# Mutations in a nanobody directed at a heavy-metal-associated domain

The target is a bacterial heavy-metal-associated domain-containing protein: MLVPKSMCREGDMVKKLELNIEGMSCPHCVQAVRSTLEGLPGVESVLVELSDKKATLDVDDDFDVALAVTAVEETGFSVV

The starting nanobody, numbered sequentially along its chain, is: EVQLVESGGGLVQAGGSLRLSCVASGIIISLHIMAWYRQPPGNERDWVATIIRERPFYADSVKGRFTVSRDNAKNTLYLQMNSLEPEDTATYYCWDIFNRIWGQGTLVTVSS

Structure prediction before any mutation:
């Protein structure tokens, strides 16, 4: 079978999630948040912006937002 | 030094149950984000479950059948697997997101 690799899981099923994060004040905070979110299942990419206090994630269509929120809060910050 | 040691795998008939254990050393498991992944024969690792504090999260394929939990006194992460199906056959791995450390894996084989 000639199959495009993972066609049912790529590109067409990715959506953007933005999290507003209170308490991020330094580059190490940014690294902690980024590393945690990158480790979650269903997260394709993560951009964390200290100046905007925002994390932008590309996630699978069925990604559970609560997983990301809970993970950020475990690292010591707040999602608003 | 962080170590994760999985156990509890084995051969079980479809419809049966198993409980997997992951004993941690070098971390306090209740303060970490812990997960179970599995690798079916000839396939890539798939996410199974994640636990953050007292809140569990599950892949759709196992929801309602598997339960992730931990015993903080024993520093042990558990995966209770019920209503097992042949598709659940895989090597199961414990994962610590903060240290990015896998255990050695424990093989679960579900026969029909």
């Amino acid at each position: 079978m000639l199959v495009p690799k993972s066609m049912c899981r790529e590109g067409d099923m990715v959506k953007k999630l933005e999290l507003n994060i209170e308490g991020m004040s330094c580059p190490h905070c940014v690294q902690a948040v980024r590393s945690t979110l990158e480790g979650l299942p269903g997260v394709e990419s993560v951009l964390v912006e200290l100046s905007d206090k925002k994390a932008t994630l590309d996630v699978d269509d069925d990604f559970d937002v609560a997983l990301a929120v809970t993970a950020v809060e475990e690292t010591g910050f707040s999602v608003v | 030094e962080v170590q994760l040691v999985e156990s509890g795998g084995g051969l079980v008939q479809a419809g049966g149950s198993l409980r997997l254990s992951c004993v941690a050393s070098g971390i306090i498991i209740s303060l970490h984000i812990m997960a179970w992944y599995r690798q079916p024969p000839g396939n890539e690792r798939d996410w199974v479950a994640t636990i953050i504090r007292e809140r569990p999260f599950y892949a759709d394929s196992v929801k309602g059948r598997f339960t992730v939990s931990r015993d903080n006194a024993k520093n042990t992460l558990y995966l209770q697997m019920n209503s097992l199906e042949p598709e659940d056959t895989a090597t199961y791995y414990c994962w610590d997101i903060f240290n990015r450390i896998w255990g050695q894996g424990t093989l679960v084989t579900v026969s029909s």

Every effect comes from comparing predicted interfaces, so structures and outcomes alike are computed rather than measured.

## Round 1

I52W enlarges a binder CDR2 residue that rests against the target's helical Thr70, Ala71 and Glu74. The variant is predicted to bind far worse than the starting design, which remains the running best. No reliable pose emerges, possibly because the indole is too bulky to lie against this helix.

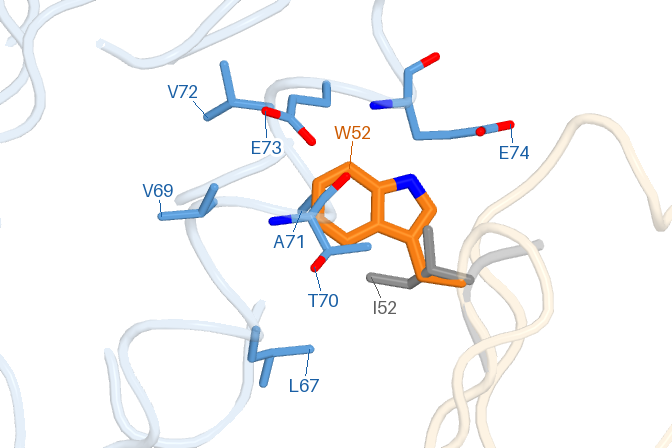
I52W laid onto the earlier pose, with the old side chain gray, the new one orange and target residues, including Thr70, Ala71 and Glu74, blue. Here and below, any dashes link polar atoms that lie close in one sampled model; the text counts only contacts that most of the models share.

## Round 2

I33V shortens a CDR1 residue touching target Ala71 and Glu74, while R53S removes a CDR2 salt bridge to that same glutamate. Predicted binding is much worse, and the complex cannot be modelled with confidence. Lost packing, lost charge pairing or both could be responsible.

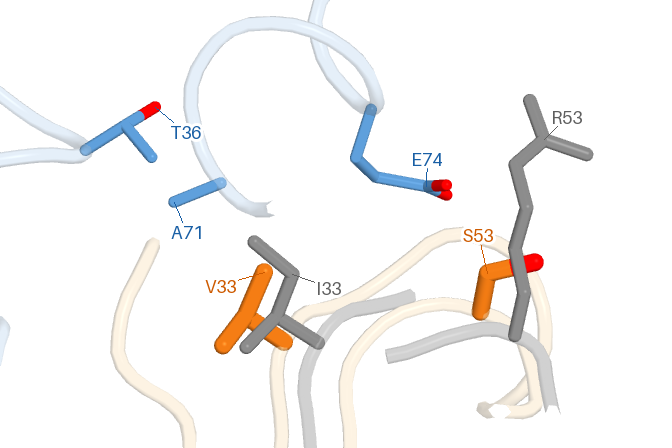
I33V and R53S near target Thr36, Ala71 and Glu74.

## Round 3

I52N puts an amide at the contact with target Thr70, Ala71 and Glu74, and W95T replaces a CDR3 tryptophan that grazes target Gly39. The pair is predicted to bind far worse. Its placement is uncertain; a polar group may suit the helix face poorly, but the tryptophan's loss could also matter.

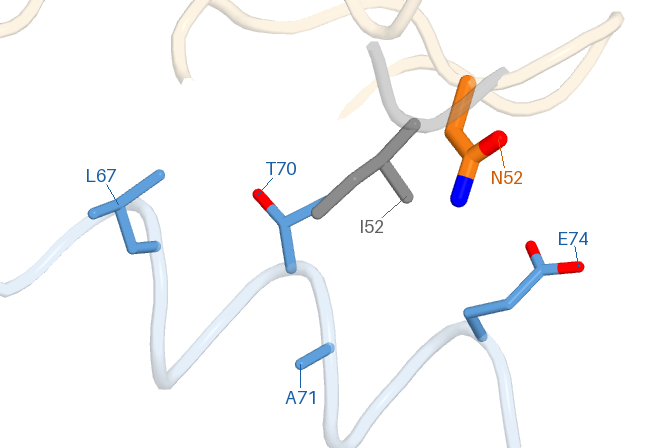
I52N beside target Leu67, Thr70, Ala71 and Glu74.

## Round 4

L31N alters a CDR1 residue at the fringe of target Glu74, and F57L removes a CDR2 ring lying on target Ala66, Leu67 and Thr70. The result is much worse predicted binding, without a dependable pose. Leucine may cover this largely nonpolar patch less fully, although its effect is not isolated.

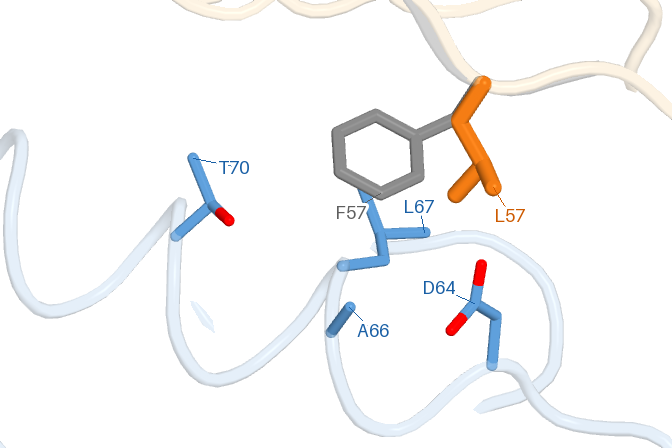
F57L overlaid on the earlier pose, with target Ala66, Leu67 and Thr70.

## Round 5

F98H changes a CDR3 residue that packs against target Thr36 and Thr75. The variant is predicted to bind better and becomes the running best, so His98 is carried forward. The histidine makes no persistent target contact, which leaves the gain unexplained by the contacts.

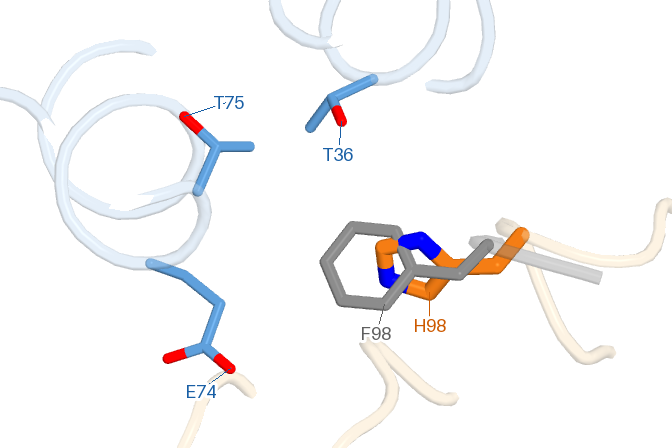
F98H with target Thr36, Glu74 and Thr75.

## Round 6

R53N and R55I replace two CDR2 arginines; in the running best, the first pairs with target Glu74 and the second hydrogen-bonds to target Thr70. Binding is expected to be far worse. No trustworthy pose remains, perhaps because both polar links are disrupted and two positive charges disappear near an acidic residue.

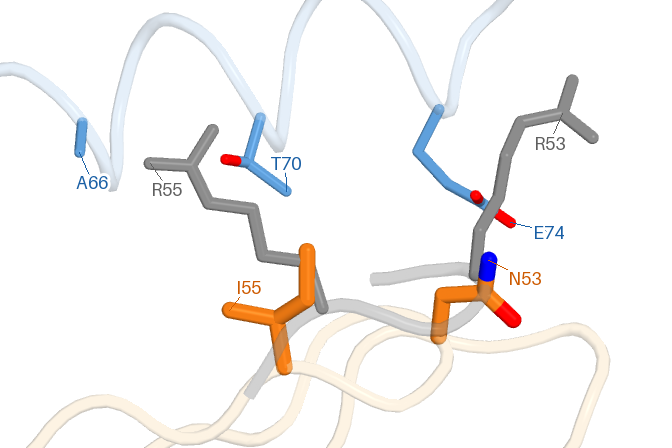
R53N and R55I near target Ala66, Thr70 and Glu74.

## Round 7

F57M places a flexible chain where the ring meets target Ala66, Leu67 and Thr70, and W95Y alters the marginal contact with target Gly39. Together they are predicted to make binding much worse. The binding geometry is unresolved. As in round 4, a hydrophobic chain may be a poor substitute for a flat ring, but a second mutation again clouds the inference.

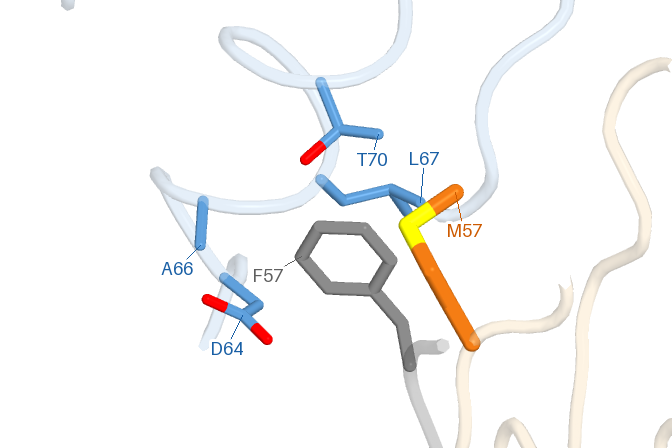
F57M beside target Asp64, Ala66, Leu67 and Thr70.

## Round 8

E54D shortens an acidic CDR2 residue that has no stable contact with the target. Predicted binding is essentially unchanged, and the mutation is not kept. Aspartate also stays clear of the target and preserves the charge, which probably explains the indifference.

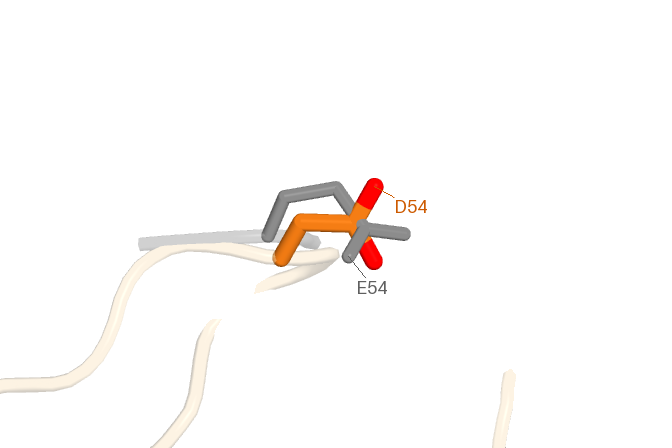
E54D, with no target residue close enough to be drawn.

## Round 9

I52K introduces a positive charge where isoleucine meets target Thr70, Ala71 and Glu74. This design is predicted to bind far worse and has no credible pose. Although lysine could in principle pair with the glutamate, compact nonpolar packing appears to matter more here.

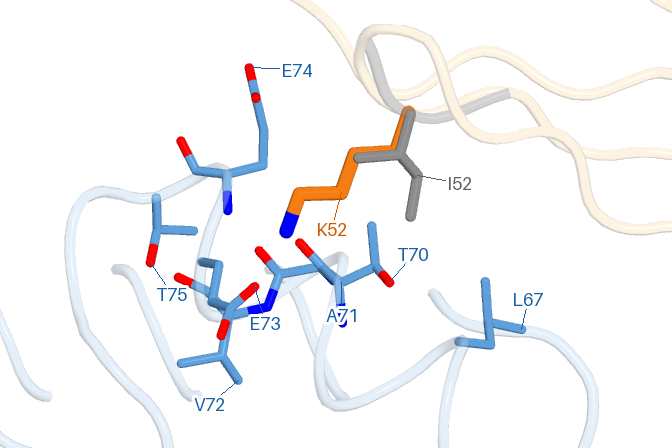
I52K superimposed on the earlier pose, among target residues including Thr70, Ala71 and Glu74.

## Round 10

F57I alone exchanges the ring over target Ala66, Leu67 and Thr70 for a branched aliphatic group. The prediction is for much worse binding, with no well-defined complex. Because nothing else changes, this suggests directly that hydrophobicity is insufficient at binder position 57.

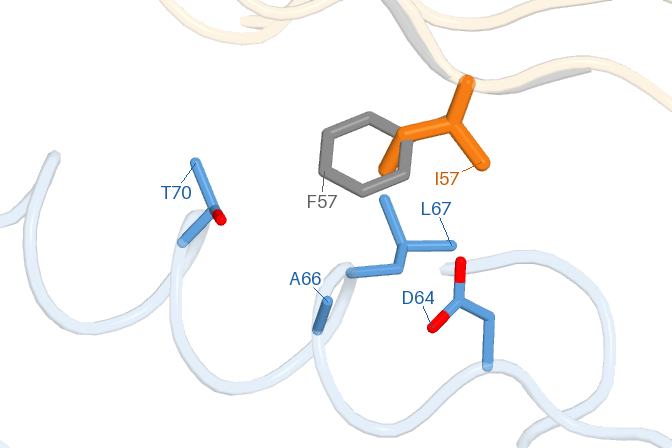
F57I laid onto the earlier pose, near target Ala66, Leu67 and Thr70.

## Round 11

I52L moves a methyl branch in the side chain facing target Thr70, Ala71 and Glu74. The variant is predicted to bind far worse and cannot be placed reliably. Since leucine matches isoleucine in size and nonpolar character, the site probably depends on the exact shape of the β-branched residue.

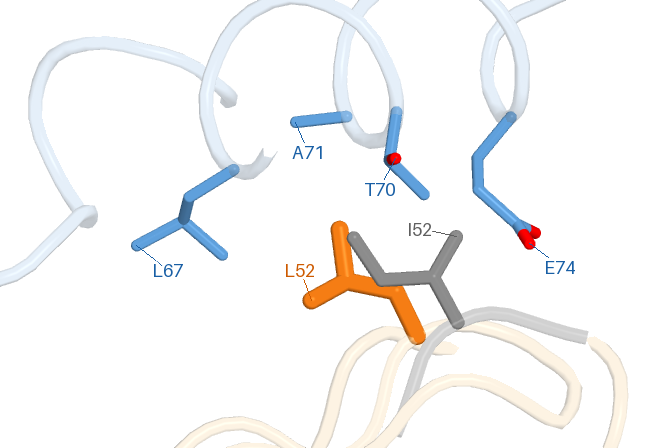
I52L with target Leu67, Thr70, Ala71 and Glu74.

## Round 12

F57S substitutes a small polar residue for the ring that covers target Ala66, Leu67 and Thr70. Modelled binding is much worse. No convincing arrangement is found, presumably because serine leaves most of the patch uncovered.

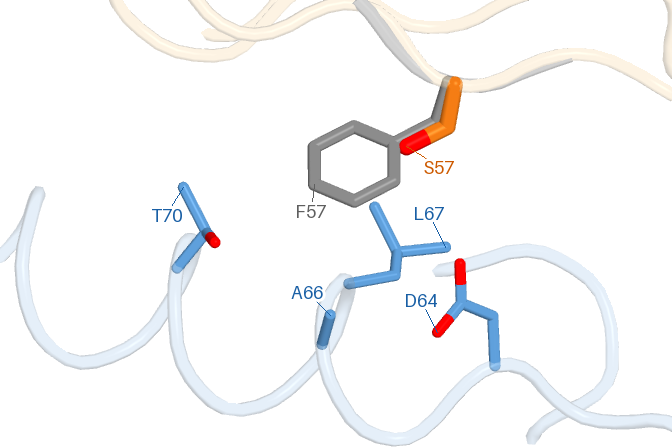
F57S overlaid on the earlier pose, with target Asp64, Ala66, Leu67 and Thr70.

## Round 13

T50M lengthens a CDR2 residue touching target Leu67, and R100A removes a CDR3 hydrogen bond to the backbone of target Ser35. The double mutant is predicted to bind worse. Binder Met50 lies against the target's loop residues Leu40 and Pro41 instead, while binder Ala100 has no lasting contact. Either the shifted packing or the missing hydrogen bond may account for the decline.

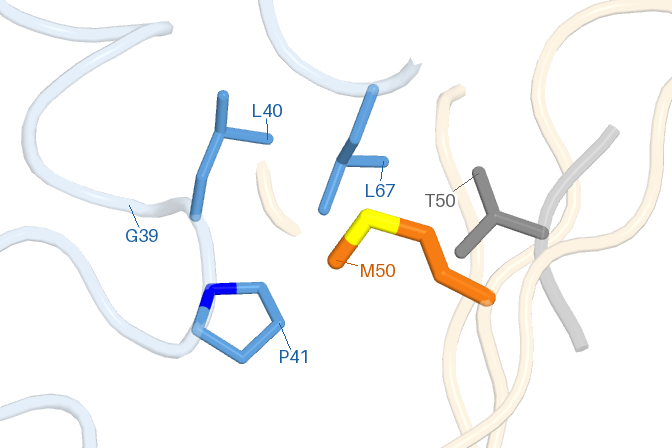
T50M among target Gly39, Leu40, Pro41 and Leu67.

## Round 14

I52N, now on its own, replaces the isoleucine against target Thr70, Ala71 and Glu74. Far worse binding is predicted, and the pose is uncertain. The amide is thus unfavorable even with binder Trp95 intact, plausibly because it supplies neither the shape nor the nonpolar surface of isoleucine.

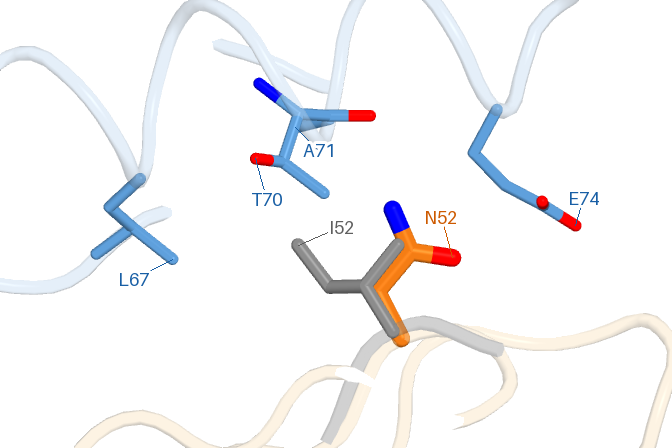
I52N superimposed on the earlier pose, beside target Thr70, Ala71 and Glu74.

## Round 15

L31Y enlarges the residue that skims target Glu74, while F57V shrinks the one on target Ala66, Leu67 and Thr70. The combination is expected to bind much worse and yields no reliable complex. Given round 10, losing the ring could be enough to explain this; the tyrosine's own effect is unknown.

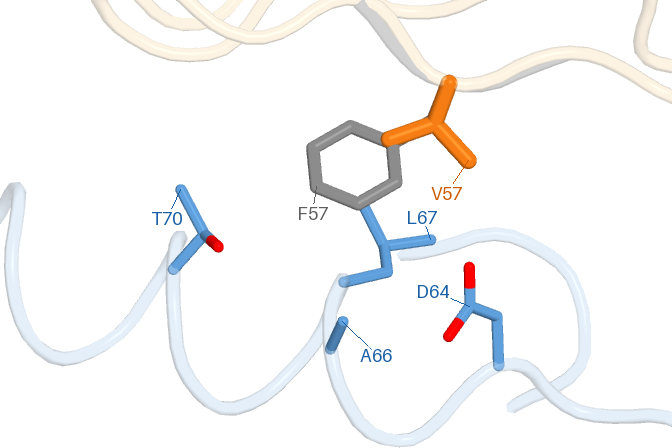
F57V laid onto the earlier pose, near target Ala66, Leu67 and Thr70.

## Round 16

R55M replaces the arginine that hydrogen-bonds to target Thr70 with a long, uncharged side chain. It is predicted to bind worse than the running best. Binder Met55 still packs against the threonine, but that contact apparently does not make up for the lost hydrogen bond or charge.

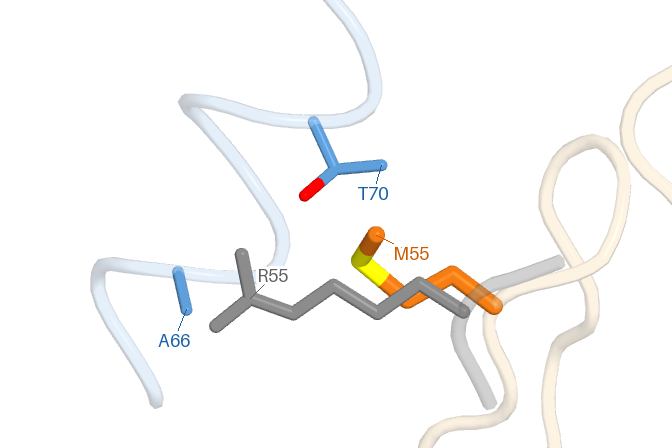
R55M beside target Ala66 and Thr70.

## Round 17

R53Y replaces the salt-bridge partner of target Glu74, and F57Y adds a hydroxyl to the ring on target Ala66, Leu67 and Thr70. Predicted binding is far worse, with no dependable pose. Keeping an aromatic ring is not sufficient in this pair, where the lost charge, the added hydroxyl or both may be at fault.

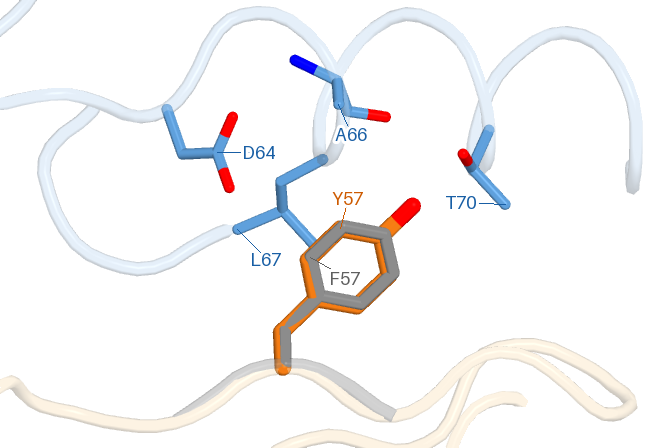
F57Y overlaid on the earlier pose, with target Asp64, Ala66, Leu67 and Thr70.

## Round 18

I33L rearranges the CDR1 side chain that touches target Ala71 and Glu74. The variant is predicted to bind worse. Binder Leu33 keeps the alanine contact but loses the glutamate, while binder Arg100 gains a salt bridge to target Glu38. The poorer local fit seems to outweigh that new pairing.

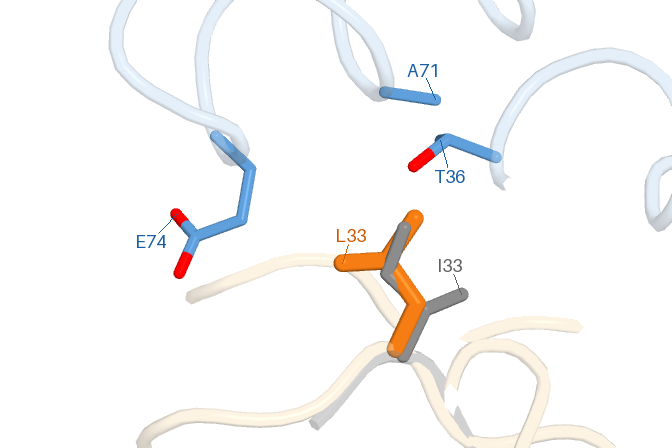
I33L near target Thr36, Ala71 and Glu74.

## Round 19

I29V trims a CDR1 residue without a consistent target contact, and I97L changes a CDR3 residue that, in the running best, rests on target Gly39. The pair is predicted to bind better, and both mutations are kept. Binder Val29 remains off the interface, Leu97 retains the glycine contact, and Trp95 now packs against that glycine too. CDR3 may settle more closely on a spot with no side chain in the way, but neither mutation can be credited alone.

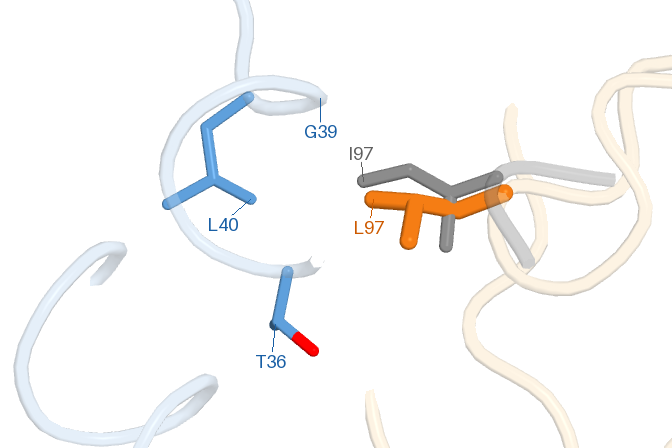
I97L with target Thr36, Gly39 and Leu40.

## The resulting design and the target's preferences

The overall best design carries I29V, I97L and F98H. It is predicted to bind far better than the starting nanobody, with moderate confidence in the modelled interface.

Its sequence is: EVQLVESGGGLVQAGGSLRLSCVASGIIVSLHIMAWYRQPPGNERDWVATIIRERPFYADSVKGRFTVSRDNAKNTLYLQMNSLEPEDTATYYCWDLHNRIWGQGTLVTVSS

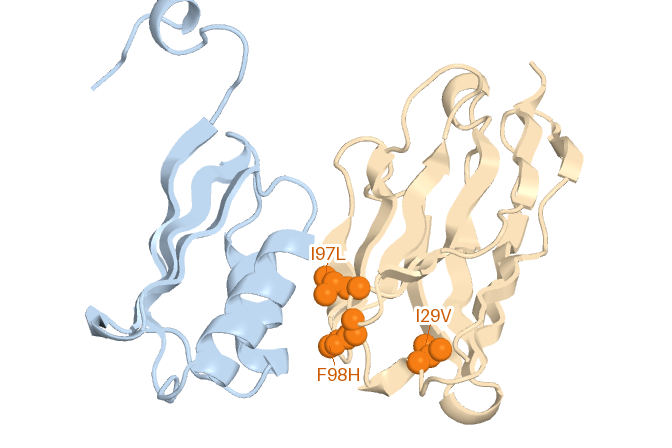
The final complex, with the target pale blue, the binder pale orange and the side chains changed by I29V, I97L and F98H as orange spheres.

The predictions favor a binder whose CDR2 fits closely against the target helix from Ala66 to Glu74. Binder Ile52 and Phe57 appear to carry this contact. Position 52 calls for isoleucine's compact, branched shape, since bulky, polar, charged and even isomeric replacements all fare far worse. Position 57 favors the phenyl ring: isoleucine and serine are each very costly, and no double mutant that replaces the phenylalanine holds up.

Around this core, the predictions favor binder Ile33 over leucine against target Ala71 and Glu74, and a hydrogen-bonding Arg55 beside target Thr70. They also support keeping binder Arg53 paired with target Glu74, the small binder Thr50 on target Leu67, and binder Arg100 bonded to target Ser35, although these three are tested only alongside other mutations.

The predicted gains lie outside CDR2, with histidine at binder position 98 and with Val29 and Leu97 together, which leave binder Trp95 and Leu97 presenting nonpolar surfaces to target Gly39. What the predictions most discourage is reshaping the binder's nonpolar side chains on the Ala66 to Glu74 helix, however conservative the mutation looks, or removing the arginines beside them.